# Fitting a helical minibinder to a bacterial ester cyclase

An arginine stood out on a loop of the target, a bacterial ester cyclase, near an aspartate and beside a patch of aromatic side chains. A 94-residue minibinder covered this site. All structures and outcomes here were computed, and none was confirmed by experiment.

Target sequence: MKKYLLISVFFLLILGSAKSQENMNNEQLKDNKEVALNLSRAIMSGDWEKVDHLISDDFKYEADGRPAIGKQEYIGFMKNVLSTAFTGMNMEFIHVVAEGNLVSINYTNKMTHVGEFFGISATDKRVIASGQFIREVKNGKVTAEWQTTNMAGLMQQLSTK

Starting binder: MLTLDEAERMLNENPEGLSQEDLDALYAAVREAYLEVEKEYKDSLTDEDKKEAERVMNALLAYHLMGSFVEDGKEQFVEAMQKTIRFVRKIRRR

The binder's helix 3 laid L65 and M66 against the aromatic patch, while helix 2 reached target P67 and E73. The loop after helix 3 met the arginine, target R66. Each mutant was made from the best design so far and compared with it. Residues belong to the binder unless marked as the target's.

## The binder loop and its surroundings

Y27L+H64K+F69W gave a far poorer predicted binder. Beforehand, Y27 had grazed target I69 and E73, H64 had hydrogen-bonded to the backbone of target P67, and F69 had rested against target D64 and M151. The mutant could not be placed reliably, and no single substitution could be blamed.

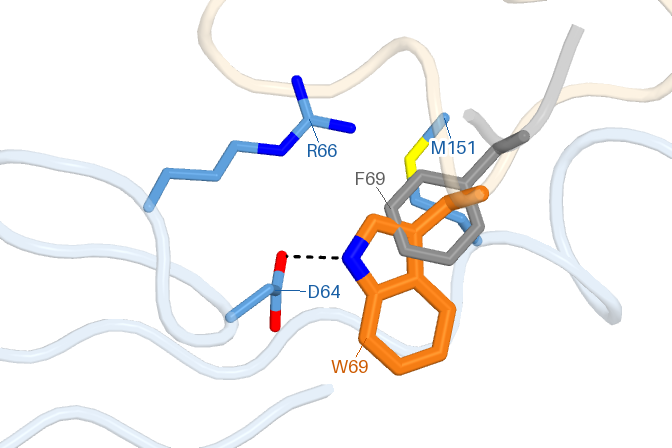
F69W beside target D64, R66 and M151, with the old side chain gray, the new one orange and target residues blue. Only one of the repeated predictions is pictured each time, with dashes for its possible hydrogen bonds; only those that persist from model to model count as bonds in the text.

S68E improved predicted binding and was kept. The serine's hydrogen bond to target R66 became a salt bridge, and D24 on helix 2 also paired with that arginine. Matching its positive charge with carboxylates probably explained the gain.

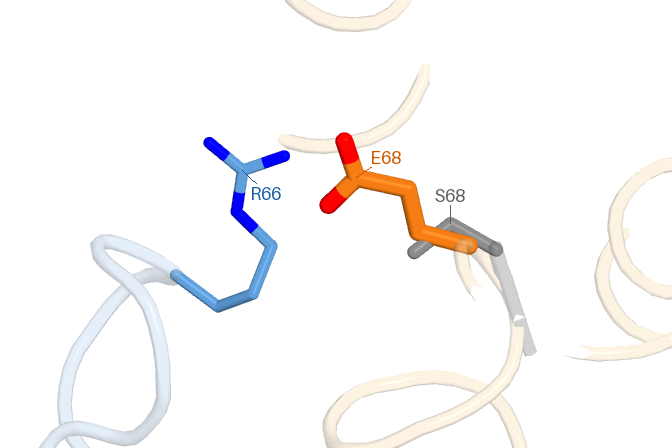
S68E beside target R66.

With Y63R+M66Q+E68Q, predicted binding fell sharply. Y63 had leaned on target F118, M66 had nestled among target F77, F117, F118 and M151, and E68 had paired with target R66. No dependable binding arrangement emerged. Placing polar groups against a greasy surface and neutralizing the acid could both have contributed.

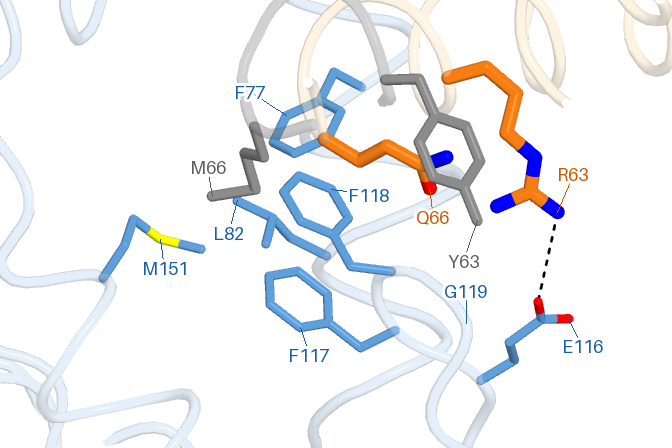
M66Q and Y63R near target F77, F117, F118 and M151.

F69G made a better predicted binder and was carried forward. Phenylalanine had lain against target D64 and M151, whereas glycine only brushed target M151 and M155. On helix 3, however, L61 gained contact with target F77, and L65 with target A63. Removing the ring may have let the helix settle more closely.

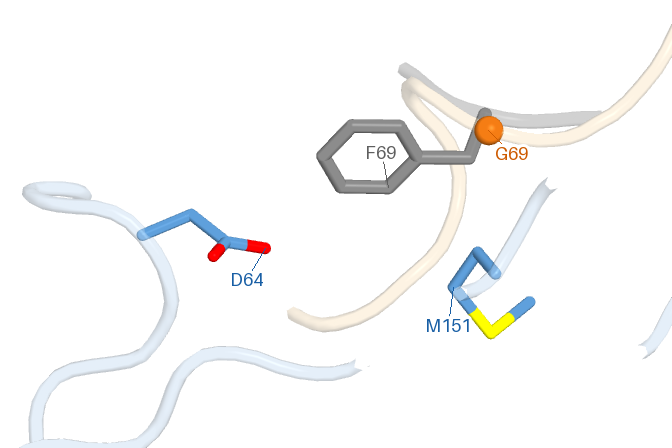
F69G beside target D64 and M151.

## Around the target's loop and E73

Y27R produced a much poorer predicted binder. The helix 2 tyrosine had lightly touched target P67, I69 and E73, and arginine instead formed a salt bridge with that glutamate. An aromatic ring perhaps suited the neighboring nonpolar residues in a way that a new charge pair could not replace.

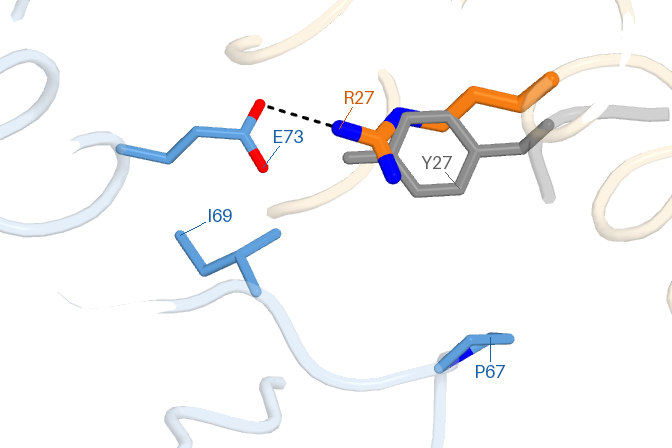
Y27R near target P67, I69 and E73.

H64Y greatly weakened predicted binding. Tyrosine preserved the hydrogen bond to the backbone of target P67, added a backbone hydrogen bond with target R66 and reached target I69. Meanwhile, Q20 lost contact with target R66, L61 with target I69, and L65 with target A63. The larger ring seemed to make its contacts at other residues' expense.

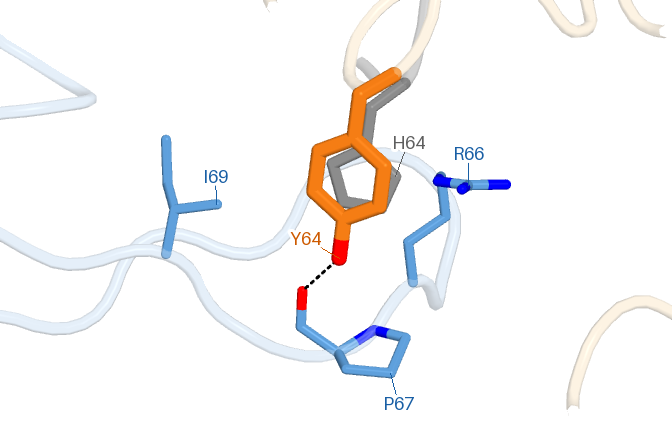
H64Y beside target R66, P67 and I69.

The mutant D22E+T46S+G69Y was a far poorer predicted binder. Positions 22 and 46 had no lasting target contact before or after. Y69 hydrogen-bonded to target D64 and lay against target M151, but the L61 and L65 contacts gained with glycine disappeared. This fitted the idea that bulk at 69 hindered helix 3, although G69Y was not tested alone.

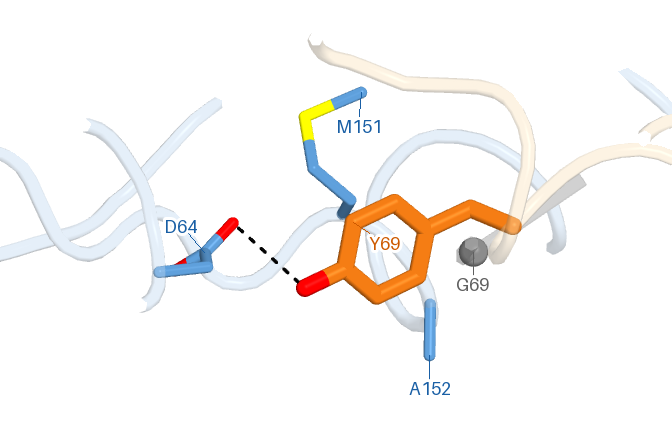
G69Y near target D64, M151 and A152.

M57H yielded a better predicted binder and became the best design so far. The methionine on helix 3 had made no consistent target contact. Histidine skimmed target E73, and L35 on helix 2 came to rest against the same glutamate. These modest changes did not fully explain the gain.

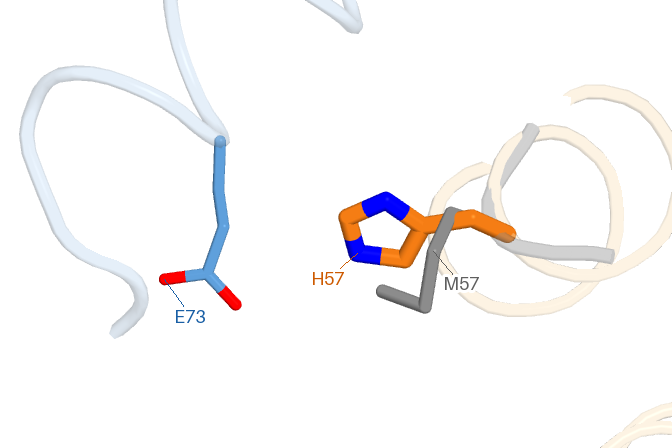
M57H beside target E73.

## Along the two binder helices

D47P left predicted binding essentially unchanged and was not kept. Neither side chain engaged the target from this position at the start of helix 3. Proline is often tolerated in a helix's first turn, where its missing amide hydrogen matters little.

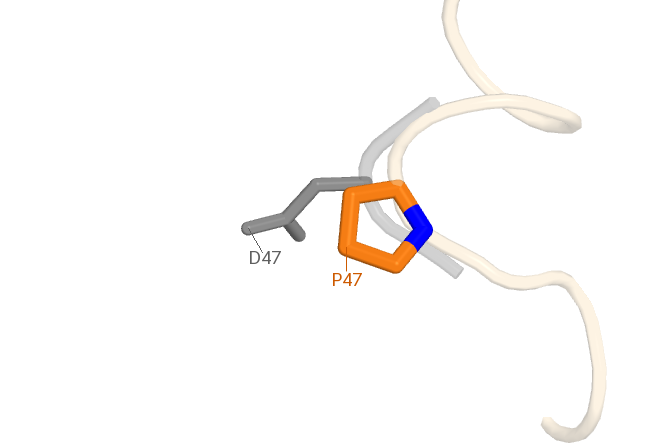
D47P, with no target residue close enough to be drawn.

A much poorer predicted binder came from D24I+L65V+E68W. I24 still touched target P67 but lost the salt bridge to target R66. The shorter V65 retained target Y61 and F77 but no longer reached target A63 or I69. E68, by then lying near the like charge of target D64, gave way to a tryptophan resting on target R66. Losing both acids near the arginine and thinning the hydrophobic contacts were each plausible causes.

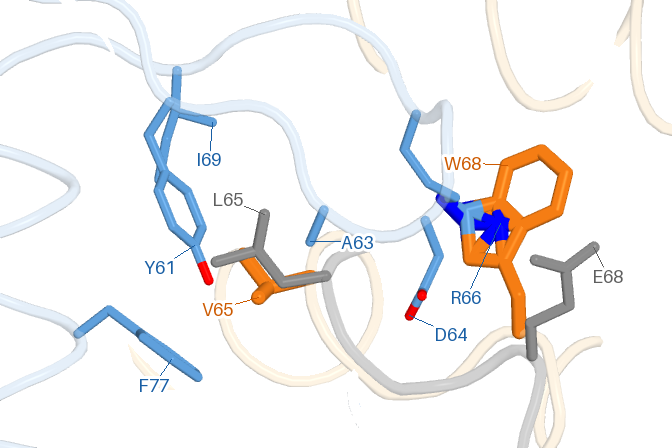
L65V and E68W among target Y61, A63, D64, R66, I69 and F77.

A28V+D49E+E68D gave a better predicted binder, and all three substitutions were retained. V28 reached target P67, where alanine had made no steady contact, while position 49 stayed out of the interface. D68 remained near target D64 but formed a salt bridge with target R66. The added packing, the charge pairing or both may have helped.

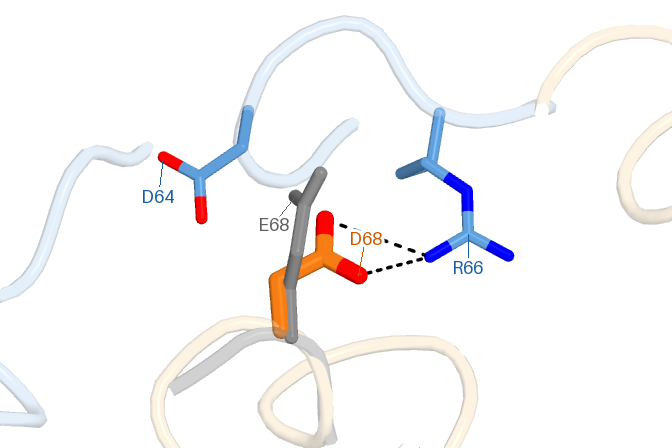
E68D beside target D64 and R66.

R31V made the design a poorer predicted binder. The helix 2 arginine had lain along target E73 and paired with its charge, whereas valine scarcely reached it. H57 gained packing and a hydrogen bond with that glutamate, apparently too little to compensate.

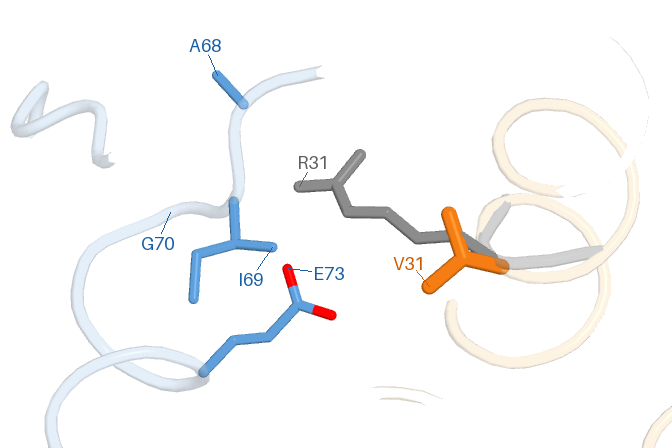
R31V near target A68, I69, G70 and E73.

Predicted binding stayed about level with Y27F+S44T+D47E, which was not adopted. F27 covered target P67 and I69 as tyrosine had, suggesting that the hydroxyl was dispensable. Positions 44 and 47 remained without steady target contacts. Elsewhere, H57 gained a hydrogen bond to target E73, while L61 lost its hold on target I69 and F77.

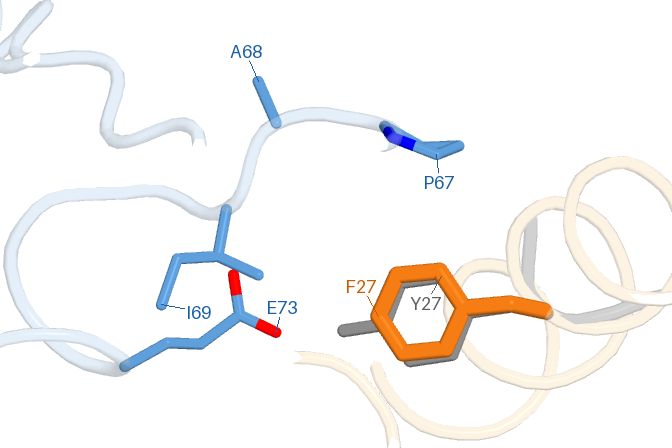
Y27F near target P67, A68, I69 and E73.

D24E+Y27E+E54G was a far poorer predicted binder. D24 had contacted target P67, Y27 had covered target P67 and I69, and E54 had grazed target N80. The mutant had no reliable placement on the target. A charge replacing the ring may have been costly, and glycine may have loosened helix 3, but the effects could not be separated.

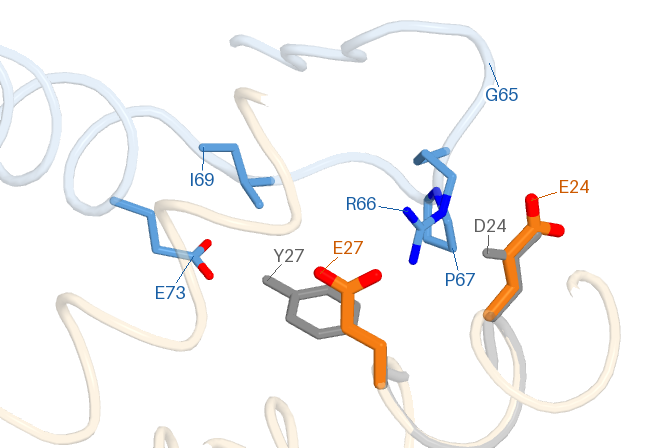
Y27E and D24E laid onto the earlier design's pose, near target R66, P67, I69 and E73.

L65I made a comparable predicted binder, so leucine stayed. Isoleucine held on to target Y61, I69 and F77 but lost target A63, while M66 gained contact with target L82. A hydrophobic side chain of equal size appeared to serve despite its different branching.

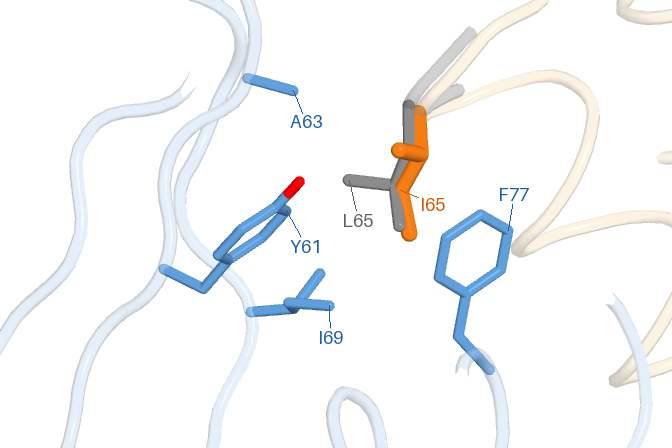
L65I among target Y61, A63, I69 and F77.

## The whole interface

The best design overall carried A28V+D49E+M57H+S68D+F69G relative to the start. It was a far better predicted binder than the starting design, with a confidently modelled interface.

Final binder: MLTLDEAERMLNENPEGLSQEDLDALYVAVREAYLEVEKEYKDSLTDEEKKEAERVHNALLAYHLMGDGVEDGKEQFVEAMQKTIRFVRKIRRR

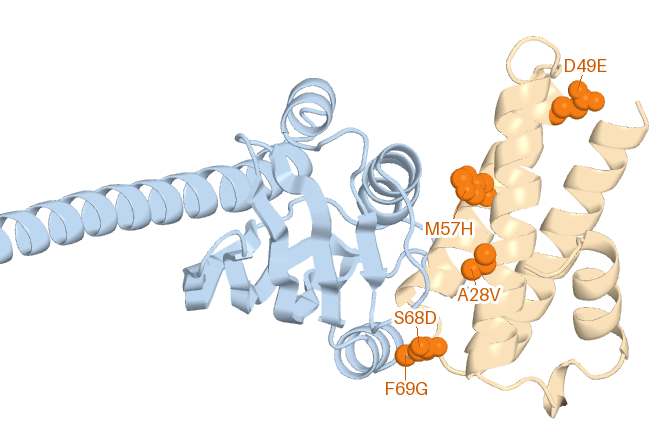
The final complex, with the target pale blue, the binder pale orange and side chains that differ from the start as orange spheres.

The predictions favored a hydrophobic face on helix 3. L61 and L65 covered target I69 and F77, with isoleucine also tolerated at 65, while A62, Y63 and M66 joined the loop's V70 around target F118. Along the target's loop, the preferred design had histidine at 64, an aromatic ring at 27 and valine at 28, although the valine was never tested alone. Charged partners were best met by an acid at 68 for target R66, and by arginine at 31 with histidine at 57 for target E73. Glycine was preferred at 69.

The predictions argued against a charge at 27, tyrosine at 64, valine at 31 and a bulky ring at 69. Less certainly, because the substitutions came in groups, they also disfavored arginine at 63, glutamine at 66 and a shorter side chain at 65. An added hydrogen bond or salt bridge did not ensure a better predicted binder, particularly when nearby hydrophobic packing was lost.